Designing a minibinder against a Pseudomonadales thioredoxin

The target is a thiol-disulfide isomerase or thioredoxin from Pseudomonadales, possibly one domain of a larger protein. The site combines loops bearing an exposed tryptophan with a neighboring helical surface rich in basic side chains.

Target sequence: MLNIWATWCLPCREEMPTLDSLQAQLGGEQFEVVALSVDHAGISVVEKFYRKTGIQHLRQYIDPSTLATSTLGIEGVPTTLLIDHNGREIGRLVGAAEWDSPAMMDLMTRAIDGIRN

Starting binder, a helical protein of 72 residues: SREEIAKLIAEVELLWAEVVDSGDLRKKHADVFKEFPATVQMVLRGEGDPEEILRRLREKKSQFAGMVRELQ

Structure prediction before any mutation:
Amino acid sequence: MLNIWATWCLPCREEMPTLDSLQAQLGGEQFEVVALSVDHAGISVVEKFYRKTGIQHLRQYIDPSTLATSTLGIEGVPTTLLIDHNGREIGRLVGAAEWDSPAMMDLMTRAIDGIRN
Amino acid sequence: SREEIAKLIAEVELLWAEVVDSGDLRKKHADVFKEFPATVQMVLRGEGDPEEILRRLREKKSQFAGMVRELQ
Repeated sequence: MLNIWATWCLPCREEMPTLDSLQAQLGGEQFEVVALSVDHAGISVVEKFYRKTGIQHLRQYIDPSTLATSTLGIEGVPTTLLIDHNGREIGRLVGAAEWDSPAMMDLMTRAIDGIRN
Repeated sequence: SREEIAKLIAEVELLWAEVVDSGDLRKKHADVFKEFPATVQMVLRGEGDPEEILRRLREKKSQFAGMVRELQ
């Protein structure tokens, strides 16, 4: 799962704890939440946000050139892509979500099982 | 010009980080807190006139720098 976000994006900031919870519950060799920041200021603003909000399970990723947004056709943040083990996009959601809700947990669990098949 | 835009965004991001956790400033300056993200999203889409974007970013830099002084 690839989440494109930035620290200046208020809906992104609100959903990040639910992405951390999703990573804590489903993260492993088959699944990772990659929260990729497009902040131009660099990793320091991401680190500050993680420290202030108590993010514990998400790794810190940054693309200050924002090259990933043009490559993936991202027109706004937050945008989340579901990517299979071959690197192919199999789904995307524009906007924030409650990623650790029972409905999302079931959806992601089914997606992980589908990759195994 | 694109380098100038990227530099200004980075500078405002640093100022934003200093003030974003103040609920009082977010209420008082609600429009400013909406306008900066909207401007950066235009840049991400490759939209807008570069000179107009530079003017907006310079304005946001001044506004957020003022908020940092309000916290002192």

Binder helices 1 and 3 flank target W8. Helix 1 and the following loop run from target H40 toward R13, K48 and K52, while helix 3 reaches target E75 and V77. All structures and binding effects here come from calculation rather than experiment. Each trial modifies the parent sequence, meaning the best design so far.

The first trial is W16F in helix 1, where the tryptophan lies against target W8 and L10 and hydrogen-bonds to the T7 backbone. The change is predicted to be beneficial and is kept. Phenylalanine retains the W8 contact without the hydrogen bond, and binder R45 gains a bond to the target E75 backbone. A smaller ring may simply fit better here.

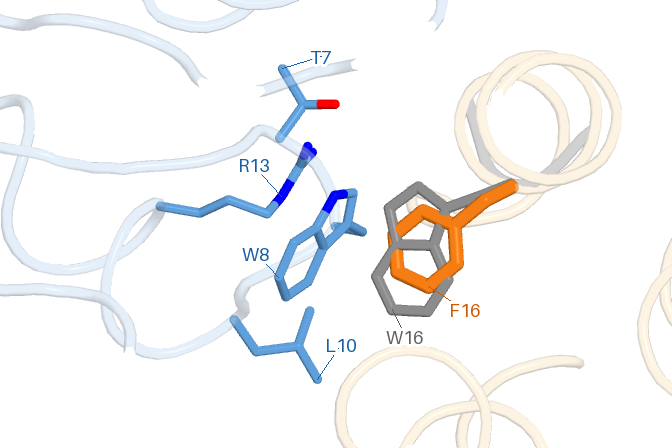
W16F beside target T7, W8, L10 and R13, with the old side chain gray, the new one orange and target residues blue. In every panel, a dashed line is a polar contact in that particular model; only those that persist from model to model count as bonds in the text.

Next come R26M, F36P and R45K, replacing residues that touch target L10, W8 and E75, respectively. The calculation strongly disfavors the set, and no reliable binding arrangement emerges. Proline could distort helix 3 while removing an aromatic partner for W8, but its effect is not isolated.

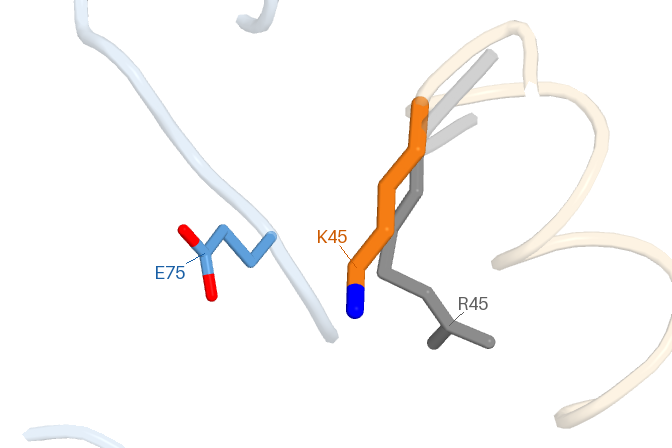
R45K near target E75.

F16M, R26V and P37M alter two binder residues resting on target W8 and, at position 26 in helix 2, one resting on target L10. This combination is predicted to be strongly deleterious. Both methionines touch W8, and M37 also reaches target C9, but V26 only grazes L10, which may account for some of the loss.

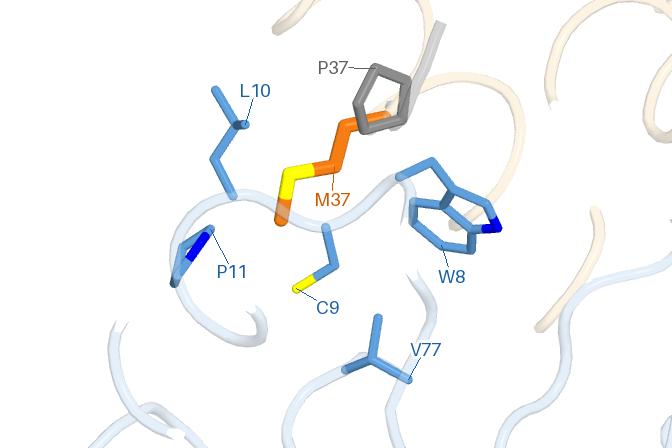
P37M among target W8, C9, L10, P11 and V77.

L44H replaces a helix 3 leucine that contacts target W8 and T66. It is disfavored by the calculation. Histidine keeps T66 but exchanges W8 for target V38 and H40, suggesting that nonpolar contact with the tryptophan is worth more.

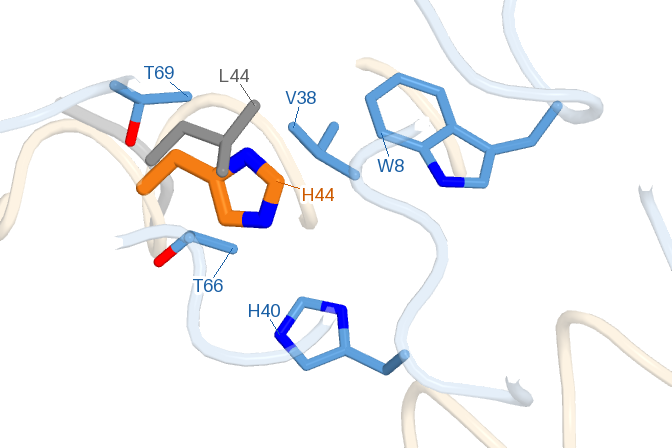
L44H with target W8, V38, H40, T66 and T69.

A17P changes a helix 1 alanine whose backbone hydrogen-bonds to target K48. The predicted effect is deleterious. Proline leans against K48, and the backbone bond moves to target K52. Lacking an amide hydrogen, it may strain this part of the helix.

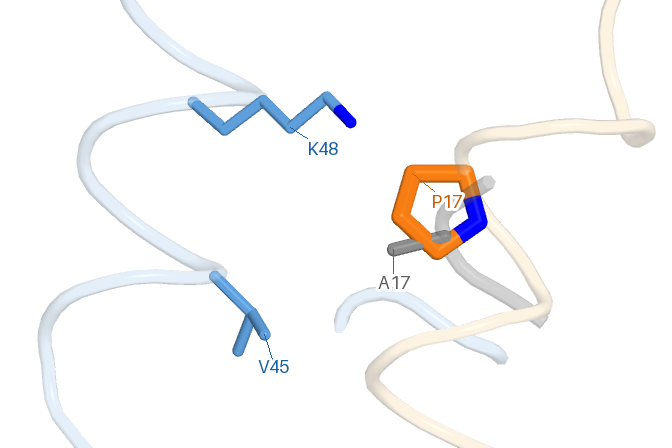
A17P beside target V45 and K48.

F16Y, V20E and G48E are tried together. Binder F16 touches target W8, the loop residue V20 touches target R13, and binder G48, in another loop, has no lasting contact. The set is strongly disfavored by the calculation. Y16 stays on W8, E48 remains free, and E20 forms salt bridges with target R13 and K52. However, binder D21 loses its bridge to R13, and binder R26 and L44 leave target L10 and W8. The new pairs may not repay those losses.

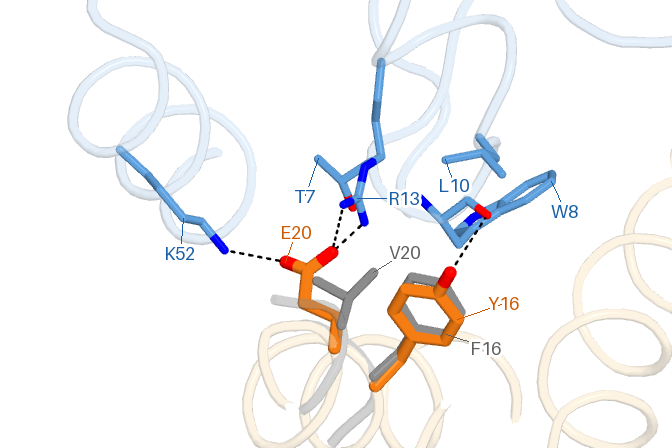
F16Y and V20E with target T7, W8, L10, R13 and K52.

Another trial combines L14E, A17E and Q41E. In the parent sequence, L14 touches target A41, the A17 backbone bonds to target K48, and Q41 lies against target W8. The calculation favors the trio, and all three are carried forward. E14 keeps A41 and adds contact with target V45, a hydrogen bond to S44 and a salt bridge to K48. E17 pairs with target R13 and K52, touches K48 and bonds to K52 through its own backbone. E41 keeps W8 and restores a bond to the target V77 backbone seen in the starting design. Matching the basic patch with acids is a likely explanation, though no single change can be credited.

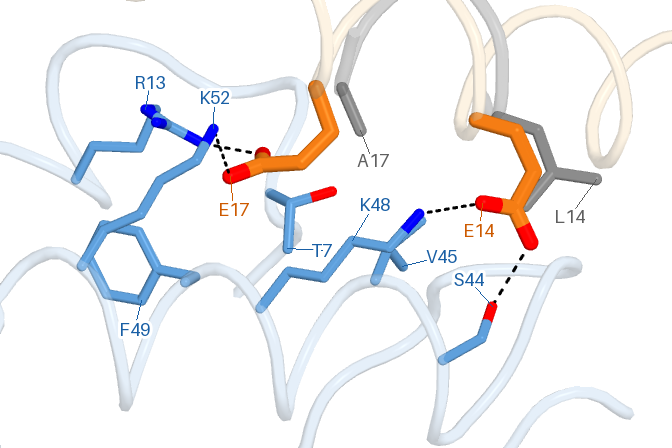
A17E and L14E facing target R13, S44, V45, K48 and K52.

E41Y then replaces the helix 3 glutamate that touches target W8 and bonds to the V77 backbone. It is predicted to be deleterious. Tyrosine preserves both interactions and also rests on target G76 and V77, but binder R45 no longer lies against target E75. The ring may crowd that arginine.

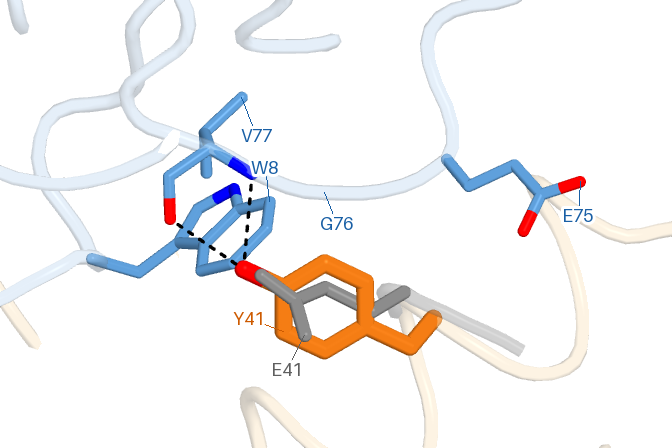
E41Y with target W8, E75, G76 and V77.

V20E is now tried alone, replacing the valine against target R13. The calculation strongly disfavors it. E20 again pairs with target R13 and K52, and binder D21 again loses its R13 bridge. Binder E14 and F16 also lose contact with target V45 and L10, respectively. With E17 and D21 already serving these basic residues, another acid probably competes with its neighbors.

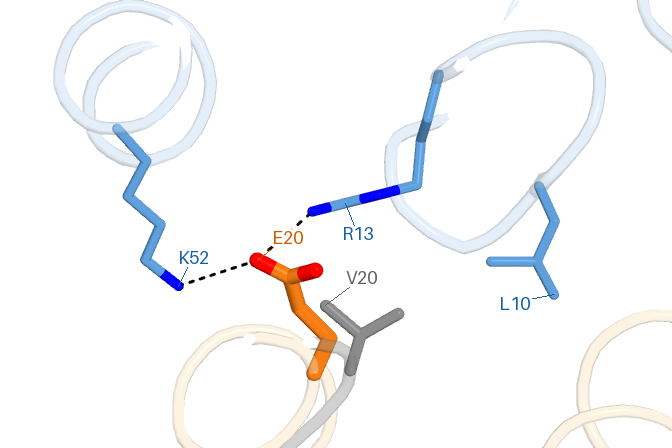
V20E beside target L10, R13 and K52.

A6P changes an alanine early in helix 1 that only brushes target H40. The change is predicted to be beneficial and joins the parent sequence. Proline makes equally little contact with H40, so the contacts do not explain the gain.

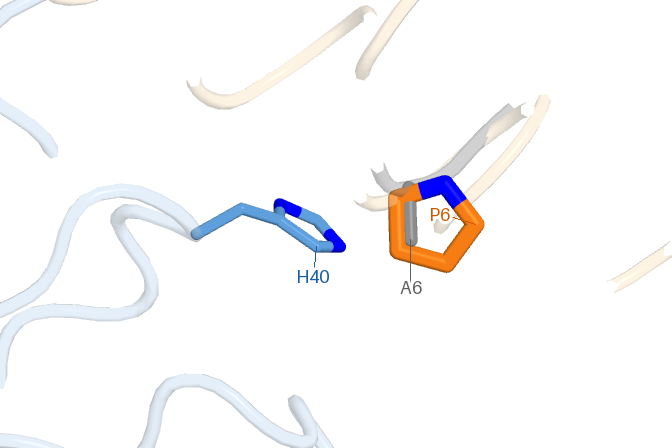
A6P near target H40.

V20E, V40L and R45K replace residues touching target R13, W8 and E75, respectively. Together they are predicted to be strongly deleterious. L40 keeps W8, while K45 stays against E75 without the backbone hydrogen bond. E20 once more takes over the R13 bridge from binder D21, and binder R26 leaves target L10. Given its effect alone, V20E could explain much of this.

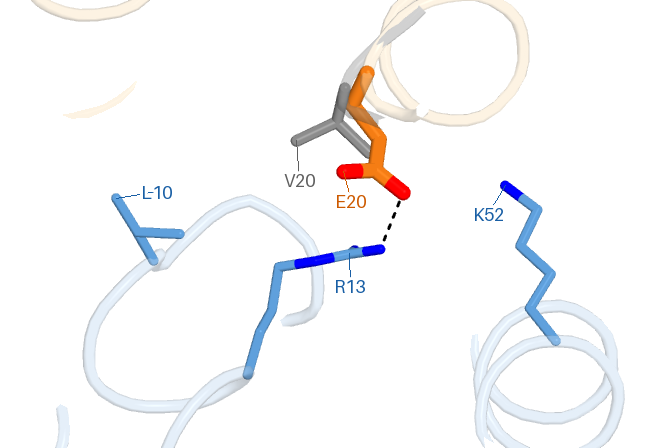
V20E, one of three changes, with target L10, R13 and K52.

E13Q comes with V40A and R45T. Binder E13, in helix 1, hydrogen-bonds to target W8 and the backbone of H40 and A41, while V40 touches W8 and R45 engages target E75. The calculation strongly disfavors this variant and cannot place it reliably on the target. Weakening anchors on both helices at once may be responsible.

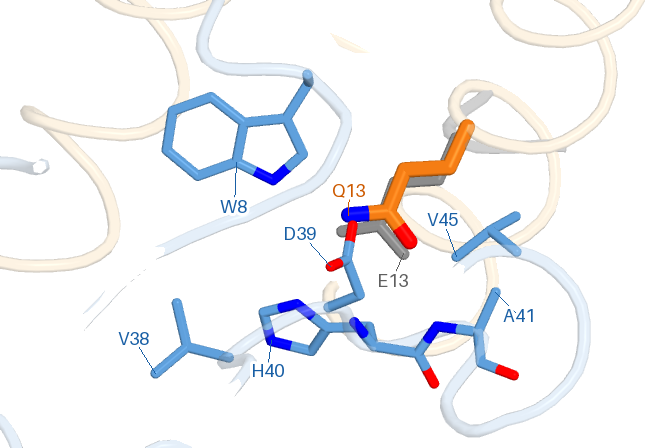
E13Q laid onto the parent's pose, with target W8, D39, H40 and A41.

D21L removes the loop aspartate that forms salt bridges with target R13 and K52. The predicted effect is deleterious. Leucine touches K52 but can make neither bridge, which suggests that charge matters here.

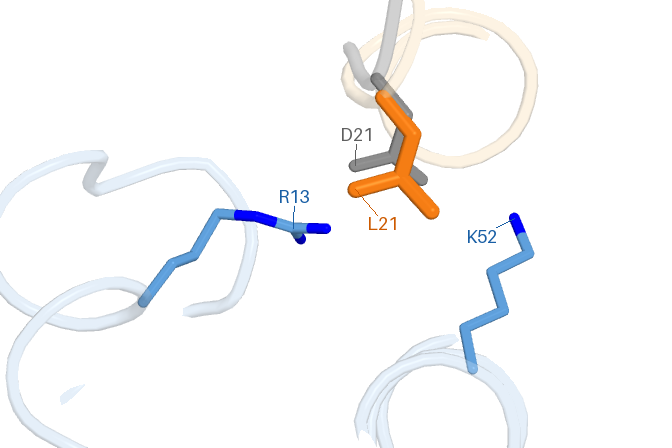
D21L beside target R13 and K52.

E13M replaces the glutamate that bonds to target W8, H40 and A41 while sitting close to the like charge of target D39. It is strongly disfavored by the calculation. Methionine touches target T7 and W8 but makes none of those bonds. Other contacts shift too: binder R26 gains a bridge to target E14, while binder A10 leaves H40 and D21 loses its bridge to target R13. The hydrogen bonds apparently outweigh any repulsion from D39.

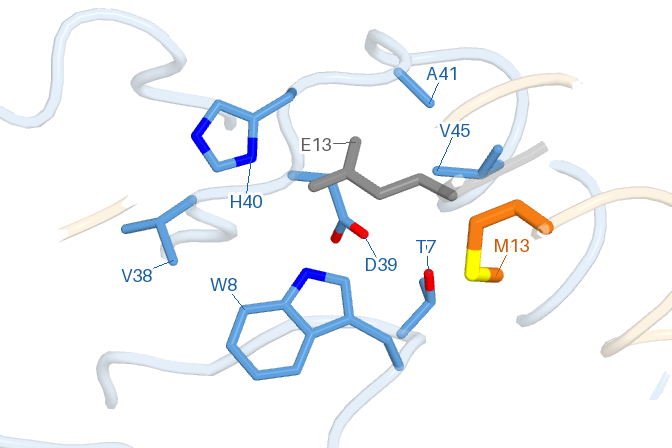
E13M among target T7, W8, D39, H40 and A41.

R45Q changes the helix 3 arginine that lies against target E75 and bonds to its backbone. The calculation disfavors it. Glutamine retains both interactions, so the contacts offer no explanation, although losing a positive charge near E75 might contribute.

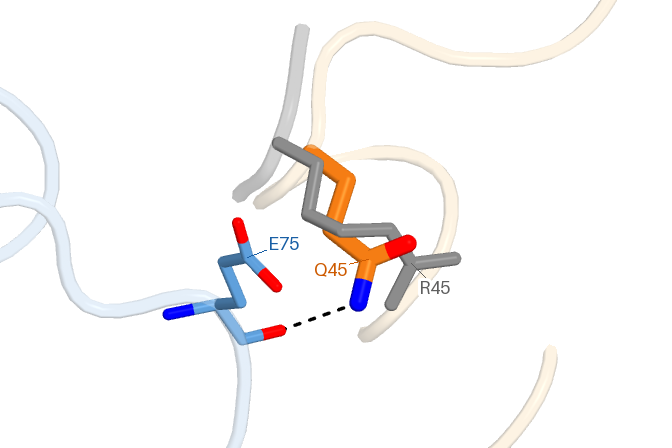
R45Q beside target E75.

P37Y, E41F and R45T all fall in helix 3, where P37 and E41 touch target W8, and E41 and R45 bond to the target backbone at V77 and E75. The set is predicted to be strongly deleterious, and no dependable complex is obtained. Two bulky rings and the loss of polar partners may be more than this face can accommodate.

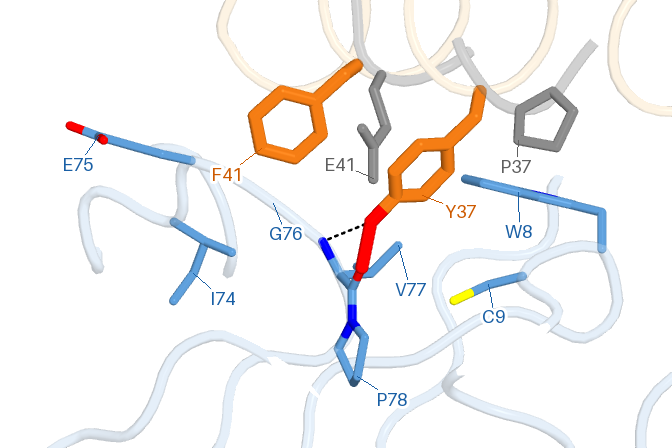
E41F and P37Y with target W8, C9, E75, G76 and V77.

R26D reverses the charge of the helix 2 residue resting on target L10. The calculation strongly disfavors the change. Aspartate makes no persistent target contact, binder E14 leaves target V45, and binder R45 loses its bond to target E75. Arginine's long reach probably matters, and its charge may too.

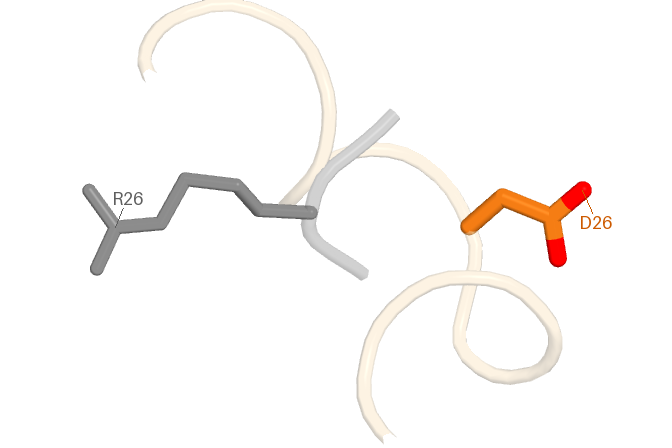
R26D with the parent binder laid onto the new pose and no target residue near enough to draw.

I9Q, R26V and L44F alter residues that touch target H40, L10, and W8 with T66, respectively. Their joint effect is predicted to be strongly deleterious. Q9 keeps H40, but V26 falls short of the target. F44 leaves W8 and lies among target V38, T66, T69 and I74 through V77, while binder E41 loses its V77 bond. The broader contact seems not to compensate for what is lost.

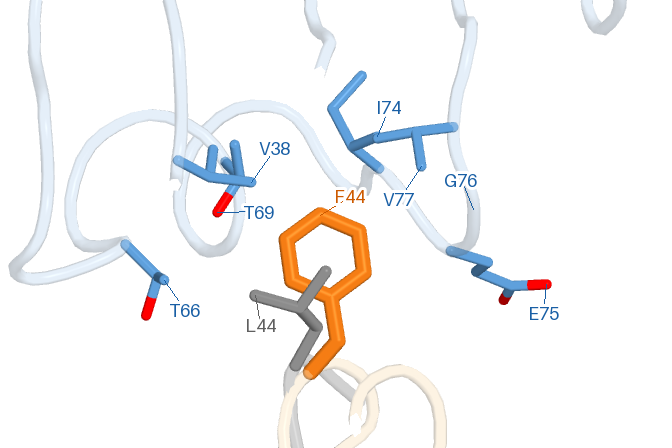
L44F among target V38, T66, T69 and I74 through V77.

D21E lengthens the acid that pairs with target R13 and K52. It is disfavored by the calculation. Glutamate keeps only the R13 bridge, so this position seems to need aspartate's geometry as well as its charge.

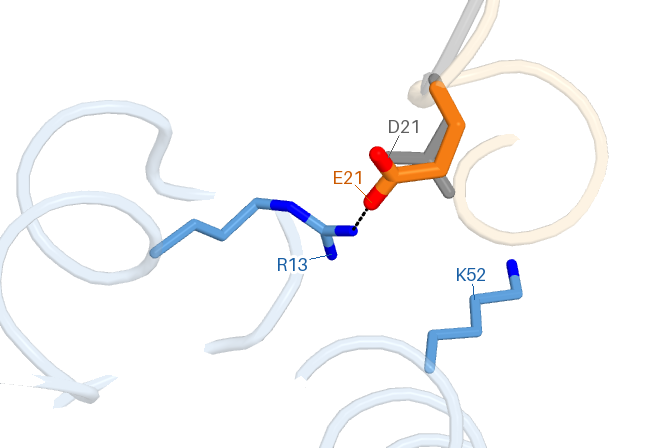
D21E beside target R13 and K52.

The best design overall carries A6P, L14E, W16F, A17E and Q41E. The calculation strongly favors it over the start and models its interface with confidence.

Final sequence: SREEIPKLIAEVEELFEEVVDSGDLRKKHADVFKEFPATVEMVLRGEGDPEEILRRLREKKSQFAGMVRELQ

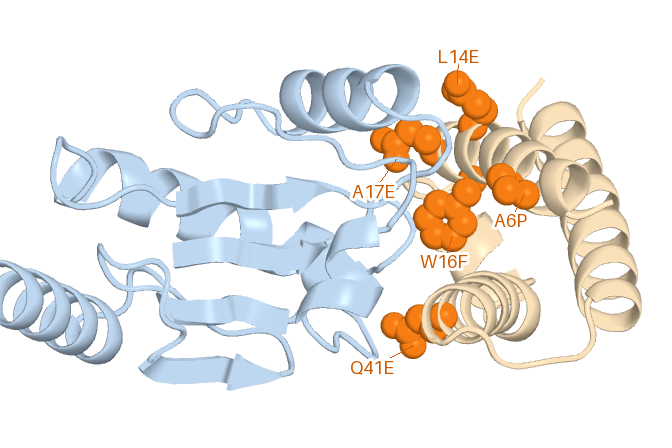
The final complex, with the target pale blue, the binder pale orange and side chains that differ from the start as orange spheres.

The predictions favor a binder that surrounds target W8 with nonpolar side chains, here F16, F36, P37, V40 and L44, with phenylalanine preferred to tryptophan at 16. Around that core they favor glutamate at 13 to bond to W8 and the target H40 and A41 backbone, glutamate at 41 to reach the target V77 backbone, and arginines at 26 and 45 to lie against target L10 and E75. The target's basic patch of R13, K48 and K52 is best matched by binder E14 and E17, introduced together with E41, and specifically by aspartate at 21. Proline at 6 is favored for no evident reason at the interface.

The predictions argue against another acid in place of binder V20, proline at 17, histidine at 44, tyrosine at 41, and giving up the hydrogen bonds at 13 or the arginines at 26 and 45. On this target, they favor adding contacts where the existing ones can stay in place.